Biochemist: The target is the DRBM domain of ribonuclease 3 from Chloroflexus aurantiacus: DPTTRLQELMQARFKQLPDYSIEEERGPEHQREYVMAVTVAGRKFTGSGSSKKEAKRAAARKALAAWDK

The starting antibody Fv, numbered sequentially along each chain, is: VH: QVHLEESGGGLVKPGGSLRLSCVASGFTFDIYYDSWIRQAPGKGLEWLSYIIAAFGLTSNADSMKGRFTISRDNARSSLYLQVHSLRVEDTAVYYCARSTPETPASVTWFGHWGQGTLVTVSS VL: QSALTQPPSASGTPGQRVTISCSGSSSNIDDPLVHWYQQLPGTAPKLLIYSDNKRPSGVPDRFSGSRSGTSASLAISGLRSEDEADYYCAAPPAFSFAAVFGTGTKVTVL

Here is the predicted structure of the unmutated complex.
Amino acid sequence: DPTTRLQELMQARFKQLPDYSIEEERGPEHQREYVMAVTVAGRKFTGSGSSKKEAKRAAARKALAAWDK
Amino acid sequence: QVHLEESGGGLVKPGGSLRLSCVASGFTFDIYYDSWIRQAPGKGLEWLSYIIAAFGLTSNADSMKGRFTISRDNARSSLYLQVHSLRVEDTAVYYCARSTPETPASVTWFGHWGQGTLVTVSS
Amino acid sequence: QSALTQPPSASGTPGQRVTISCSGSSSNIDDPLVHWYQQLPGTAPKLLIYSDNKRPSGVPDRFSGSRSGTSASLAISGLRSEDEADYYCAAPPAFSFAAVFGTGTKVTVL
Repeated sequence: DPTTRLQELMQARFKQLPDYSIEEERGPEHQREYVMAVTVAGRKFTGSGSSKKEAKRAAARKALAAWDK
Repeated sequence: QVHLEESGGGLVKPGGSLRLSCVASGFTFDIYYDSWIRQAPGKGLEWLSYIIAAFGLTSNADSMKGRFTISRDNARSSLYLQVHSLRVEDTAVYYCARSTPETPASVTWFGHWGQGTLVTVSS
Repeated sequence: QSALTQPPSASGTPGQRVTISCSGSSSNIDDPLVHWYQQLPGTAPKLLIYSDNKRPSGVPDRFSGSRSGTSASLAISGLRSEDEADYYCAAPPAFSFAAVFGTGTKVTVL
């Protein structure tokens, strides 16, 4: 799970938790798209999905992909 | 009202060393994000080092490799920058800066600044 | 690590809007949060905008920040003579609490 993995890395390196926020909700209520952000060490990554949970996971995957660069 | 005051600057010869000090007052938080930043005359800002003493974290800019050491003395509410092997290009005003965690994550800005202390490196 | 690029100068008359760009080597807006500092002549820098678009207490709302594509922007609406200063952007260069500053922009009020 990418949100759990990101939390483990942040706590190990920075002794902090990732900070998640809602950036945008769009579309009709029965087809709502969510855009979530995660902020880690002064960097912000966004992800989208059909639920807040899926949008959080998408944002976390982007942060993890950038982590080793 | 919070205040940061730098001291310890002055004229030094190339190859010399100085310890810069920054005394903090009026702050009431438990966790501080402390940094040193410098500005050569007529030039822009350059980050040098940070310390987050509550987390045991420190780092220096790569260009300062091994020449600068940041430390903190909580009993004296003081931040230090030990600078070694000074070169003419280290001539600058040196600022200390402090941020406090009003939000819980990822403080990468410099919220409060001192007035600066001038270091002049010249033969 | 390269400095963030800013125009060296900008100018306007009182009441006008001035914008200052800040761009780095990053190709997307999803990465570092950008902060802005004002440095009045002969003084220390002061935090003006943090996390792209947030104003600390005491900073007038005529200062605003935004992000677009590969760059960030500072806008000064209703320009006043006291806004004559140098302005610097900053962002973390990597996953760290370090910073890379912009090259600086001198704002002149005509």

Structural biologist: Structures and binding outcomes alike are computed here, not measured.

Biochemist: The first trial combines heavy L57Y with light L33R/S96Y. What happens?

Structural biologist: Predicted binding is greatly reduced, with no reliable pose. In the template, our running best, heavy L57 rests on target F14. Light L33 lies against target G42 and K44, where arginine might be repelled, though the three changes cannot be separated.

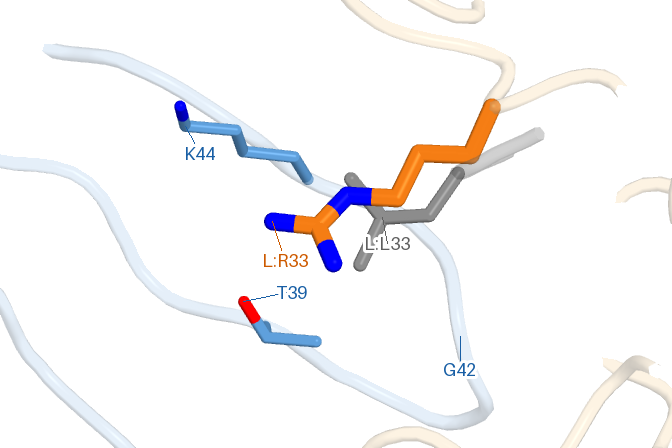
Light L33R near target T39, G42 and K44, with the old side chain gray, the new orange and target residues blue. Each close-up shows one of several predicted models, with close polar atoms joined by dashes; the text follows the consensus of the predictions, so the two can differ.

Biochemist: And heavy Y33N with light D31E/P92N?

Structural biologist: It underperforms in silico and cannot be placed confidently. Heavy Y33 hydrogen-bonds to target Q16, while light D31 forms a salt bridge with target R43 and light P92 rests on target G42. Glutamate keeps the charge but alters its reach, and the asparagines replace rings.

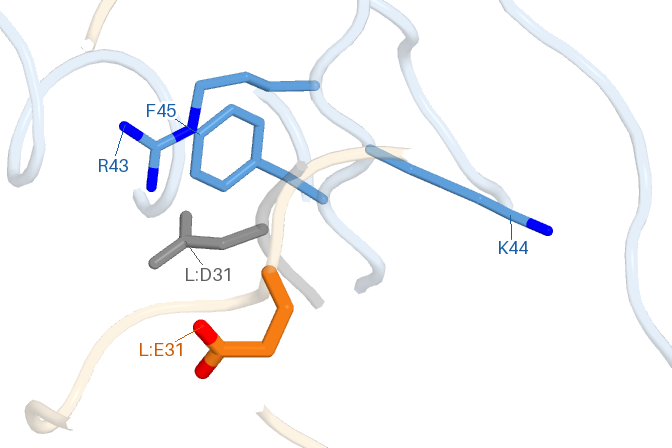
Light D31E beside target R43, K44 and F45.

Biochemist: What about heavy P101I?

Structural biologist: Predicted binding is essentially unchanged, so the template stays. Neither residue at this CDR-H3 position touches the target consistently. Heavy Y33 loses its hydrogen bond to target Q16, apparently at little cost.

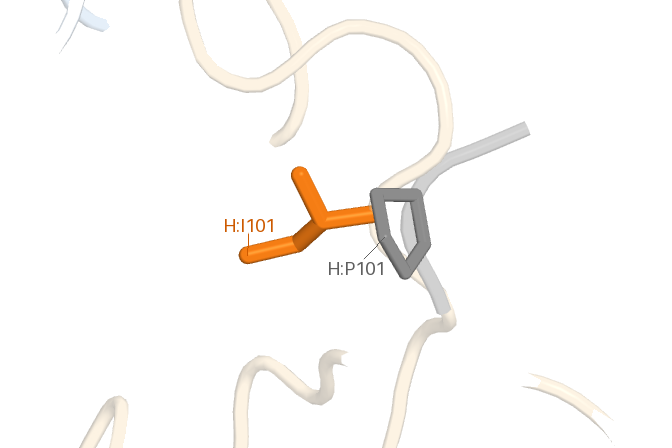
Heavy P101I, with no target residue close enough to draw.

Biochemist: How does light L33W fare?

Structural biologist: It is a poorer predicted binder, with an uncertain pose. This CDR-L1 leucine sits against target G42, backbone bonded to backbone. Glycine allows a close approach, which a bulky indole may obstruct.

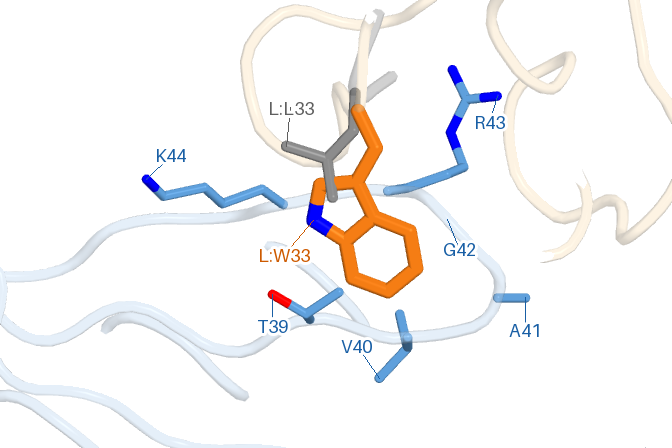
Light L33W overlaid on the template's pose, near target G42, R43 and K44.

Biochemist: Then light L33N/F97T?

Structural biologist: Predicted binding is sharply reduced, and no convincing complex emerges. Light L33 covers target G42 and K44, and light F97 meets target F14. Smaller, polar replacements plausibly give up hydrophobic packing at both sites.

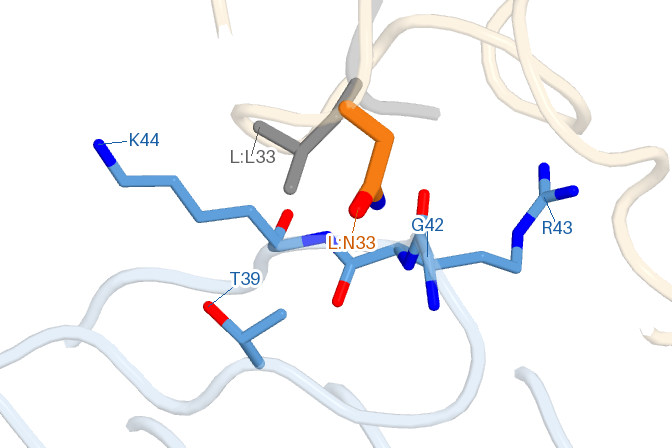
Light L33N overlaid on the template's pose, near target G42 and K44.

Biochemist: And light D31A/L33F/F95N?

Structural biologist: That underperforms in silico, without a dependable pose. Light F95, in CDR-L3, nestles among target F14, V40, R43, F45, A66 and W67, a largely hydrophobic patch ill suited to asparagine. But the salt bridge and leucine go too, so the cause is unresolved.

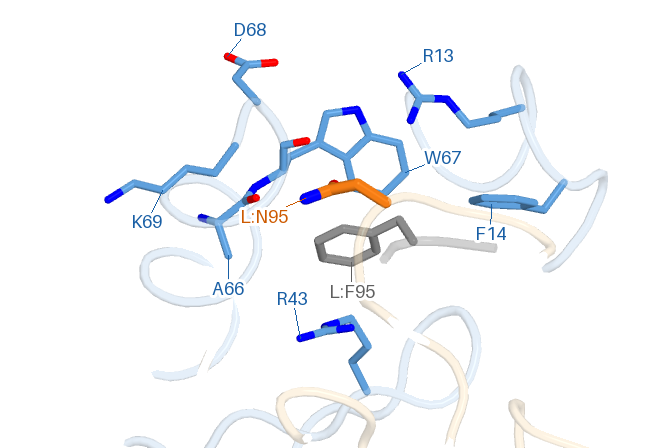
Light F95N overlaid on the template's pose, near target F14, A66 and W67.

Biochemist: What does light D30E/P32A/V34I do?

Structural biologist: Predicted binding is improved, and this becomes the template. Light A32 only grazes target G42 and R43, whereas proline leaned on R43. Light E30 and I34 make no lasting contact. Elsewhere, light F95 and F97 now reach target A41, and heavy Y33 settles against target Q16. CDR-L1 may seat the Fv differently, but no single change can take credit.

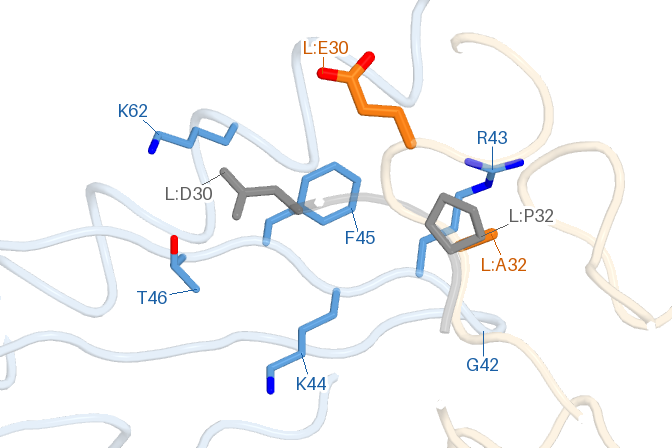
Light D30E/P32A near target G42, R43 and F45.

Biochemist: Next, heavy F55Q/T108Q with light A32L?

Structural biologist: It is a poorer predicted binder. Heavy Q55 still lies against target K15, and light L32 gains packing with target R43. However, heavy Q108 loses threonine's contact with target G42, heavy Y33 stops packing against target Q16, and light F97 leaves target A41. Those losses may outweigh the gain.

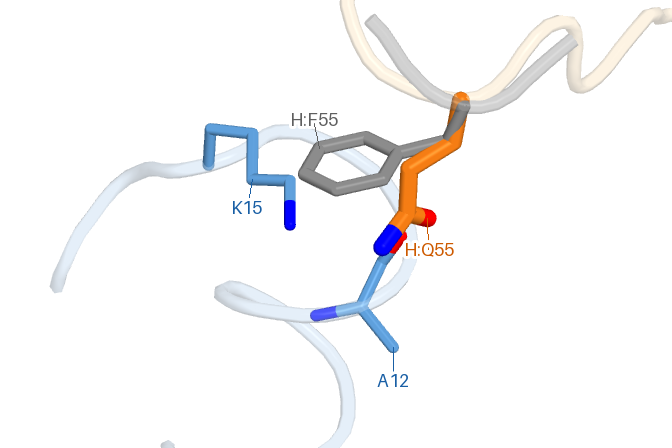
Heavy F55Q near target A12 and K15, with the old binder overlaid on the new pose.

Biochemist: How about heavy L57Y with light S27Y/A32E?

Structural biologist: It underperforms badly in silico, leaving the pose unclear. In the template, heavy L57 just brushes target R13, light A32 skims target G42 and R43, and light S27 makes no regular contact. All three grow, so crowding is possible, but these faint contacts explain little.

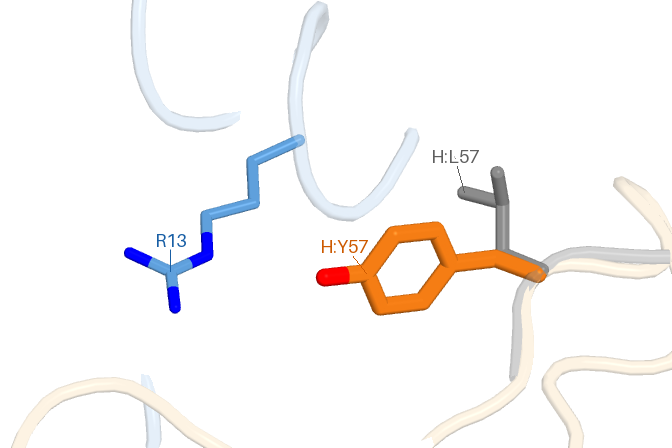
Heavy L57Y overlaid on the template's pose, near target R13.

Biochemist: And heavy S106Y with light A32L/F97Y?

Structural biologist: Predicted binding is much reduced, with no trustworthy placement. Heavy S106 sits near target D19 and T39, where tyrosine may not fit. Light F97 lies against target F14 and A41, a nonpolar setting for an added hydroxyl. The leucine could also contribute.

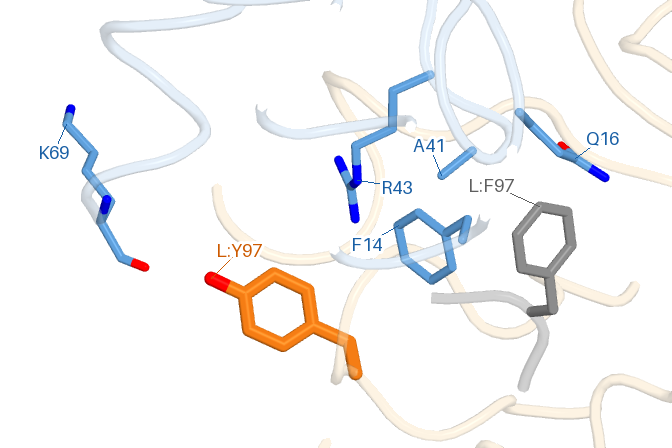
Light F97Y overlaid on the template's pose, near target F14 and A41.

Biochemist: What of light N28T/P92N/F95E?

Structural biologist: This is a far poorer predicted binder, lacking a settled pose. Light N28 hardly meets target R43, but light P92 contacts target G42 and R43, and light F95 occupies the hydrophobic patch. Burying glutamate there would probably be costly, and losing proline may loosen CDR-L3.

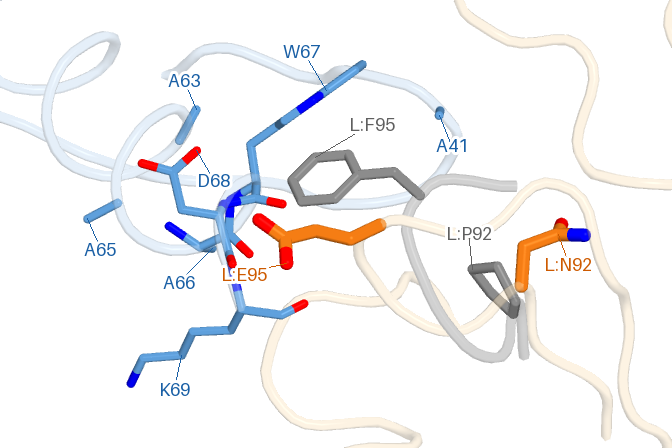
Light P92N/F95E overlaid on the template's pose, near target A41, A66 and W67.

Biochemist: And light A32L alone?

Structural biologist: Predicted binding is greatly reduced, and the pose becomes unreliable. Leucine may be awkward where alanine skims target G42 and R43. Yet it packed against R43 when combined with heavy F55Q/T108Q, so a simple clash cannot be the whole explanation.

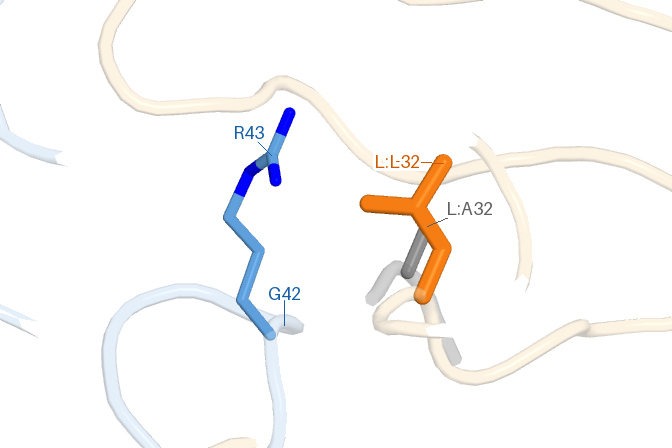
Light A32L beside target G42 and R43.

Biochemist: What happens with light A94G?

Structural biologist: It outperforms the template in silico and replaces it. Alanine only brushes target A41 and R43, whereas glycine makes a backbone hydrogen bond to R43. Removing the methyl group may let CDR-L3 bend into position. Heavy Y33 loses its packing against target Q16, which again seems dispensable.

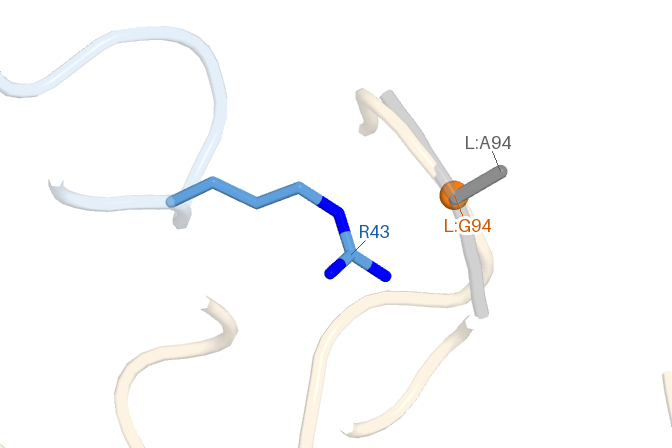
Light A94G beside target R43.

Biochemist: Then heavy S106H with light P92D/G94Y?

Structural biologist: It is a much poorer predicted binder, with no credible pose. Heavy S106 now hydrogen-bonds to the backbone of target T39, light P92 rests on target G42, and light G94 bonds to target R43. Larger or charged residues may disrupt this close fit.

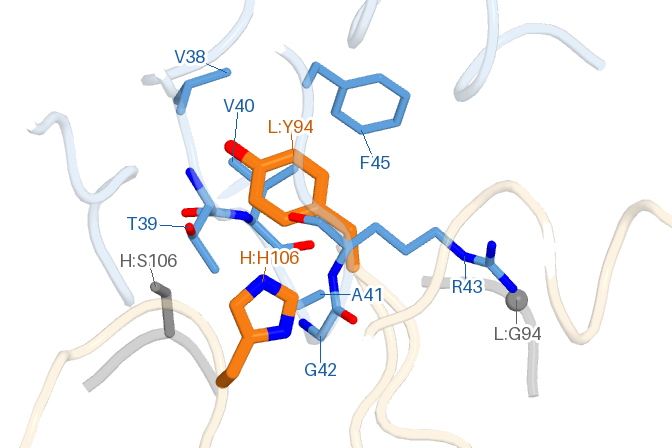
Heavy S106H and light G94Y overlaid on the template's pose, near target T39, G42 and R43.

Biochemist: And heavy S106I with light L33H?

Structural biologist: That underperforms heavily in silico, and its placement is doubtful. Isoleucine lacks the hydroxyl that bonds to target T39, while histidine puts a polar ring where leucine meets target G42 and K44. Either could be responsible.

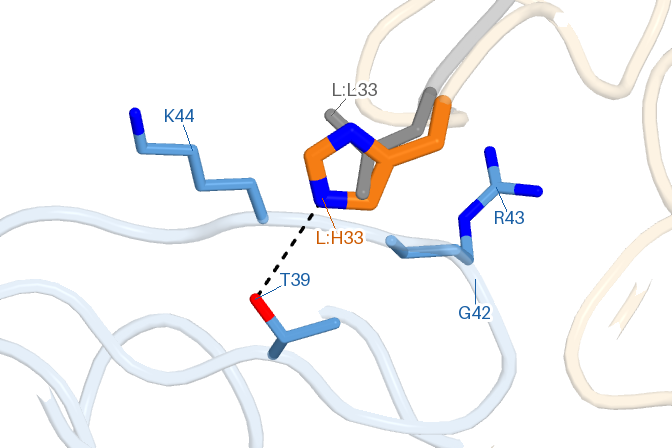
Light L33H near target T39, G42 and K44.

Biochemist: What about heavy L57M with light L33M/G94V?

Structural biologist: Predicted binding is sharply reduced. Heavy M57 trades target F14 for R13 and K15. Light M33 holds target G42 but loses K44, and light V94 replaces the hydrogen bond to target R43 with packing. Light F95 also loses target A41 and R43. New CDR-H3 contacts with target Q16 and A41 apparently cannot compensate.

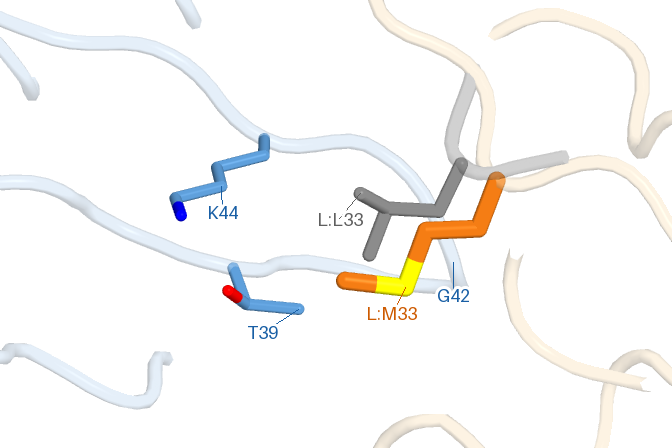
Light L33M near target T39, G42 and K44.

Biochemist: How does heavy A105S with light D31Q/S96L fare?

Structural biologist: It is a poorer predicted binder. Heavy S105 gains contacts with target Q16, L17 and D19, and light Q31 keeps the backbone bond to target K44. But light L96 exchanges a backbone bond with target A41 for packing against W67. Light G94 loses its bond to target R43, and heavy L57 leaves target F14. New contacts seem not to repay displacing these.

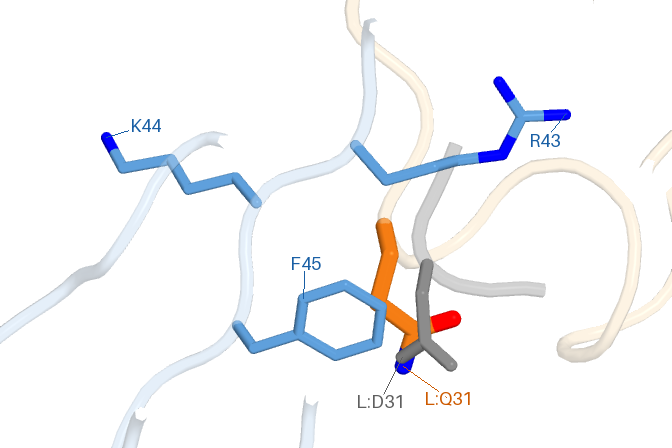
Light D31Q beside target R43, K44 and F45.

Biochemist: And heavy F55R/S99G?

Structural biologist: Predicted binding is improved, and both changes are kept. In CDR-H2, phenylalanine only grazes target K15 and Q16. Arginine lies along K15, bonds to it through backbone, and hydrogen-bonds to the backbone of target F14 at a helix end. That makes it the likelier contributor, though heavy G99, with no stable contact, could act through loop shape.

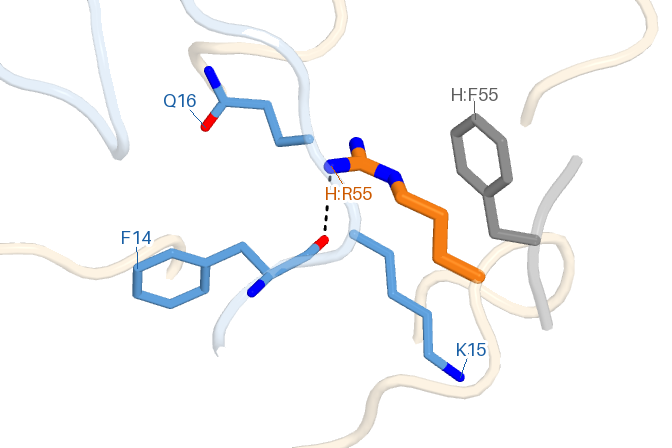
Heavy F55R beside target F14, K15 and Q16.

Biochemist: Which design is best overall?

Structural biologist: The one carrying heavy F55R/S99G and light D30E/P32A/V34I/A94G. It is a far better predicted binder than the start, with a confidently modelled interface: VH: QVHLEESGGGLVKPGGSLRLSCVASGFTFDIYYDSWIRQAPGKGLEWLSYIIAARGLTSNADSMKGRFTISRDNARSSLYLQVHSLRVEDTAVYYCARGTPETPASVTWFGHWGQGTLVTVSS VL: QSALTQPPSASGTPGQRVTISCSGSSSNIEDALIHWYQQLPGTAPKLLIYSDNKRPSGVPDRFSGSRSGTSASLAISGLRSEDEADYYCAAPPGFSFAAVFGTGTKVTVL

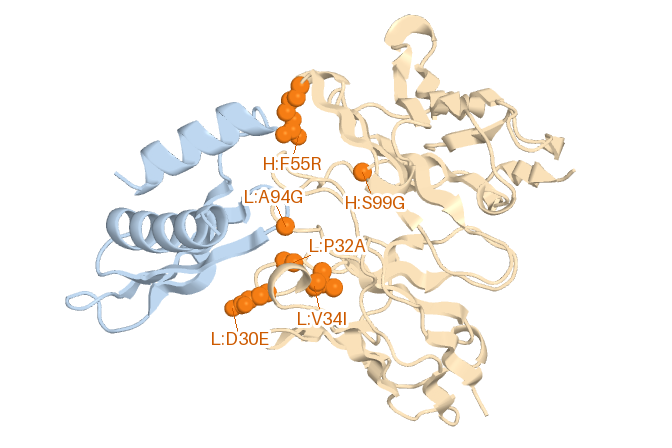
The final complex, target pale blue and binder pale orange, with side chains that differ from the start as orange spheres.

Biochemist: So what does this target want?

Structural biologist: The predictions favor aromatic side chains on its hydrophobic patch: light F95 among target F14, V40, F45, A66 and W67, and light F97 against target F14 and A41. Heavy L57 adds packing on target F14, with heavy R55 offering hydrogen bonds alongside.

They also favor a close backbone fit along target A41 to K44, made by light D31, L33, P92, G94 and S96 and heavy S106. That suggests leucine at light 33, proline at light 92, alanine at light 32, glycine at light 94, and a small hydroxyl-bearing residue at heavy 106, which finally bonds to target D19.

They disfavor added bulk around target G42 and R43, and polar replacements for the light-chain phenylalanines. Light L33W and A32L each reduce predicted binding alone; the other warnings come from combined changes and are less certain.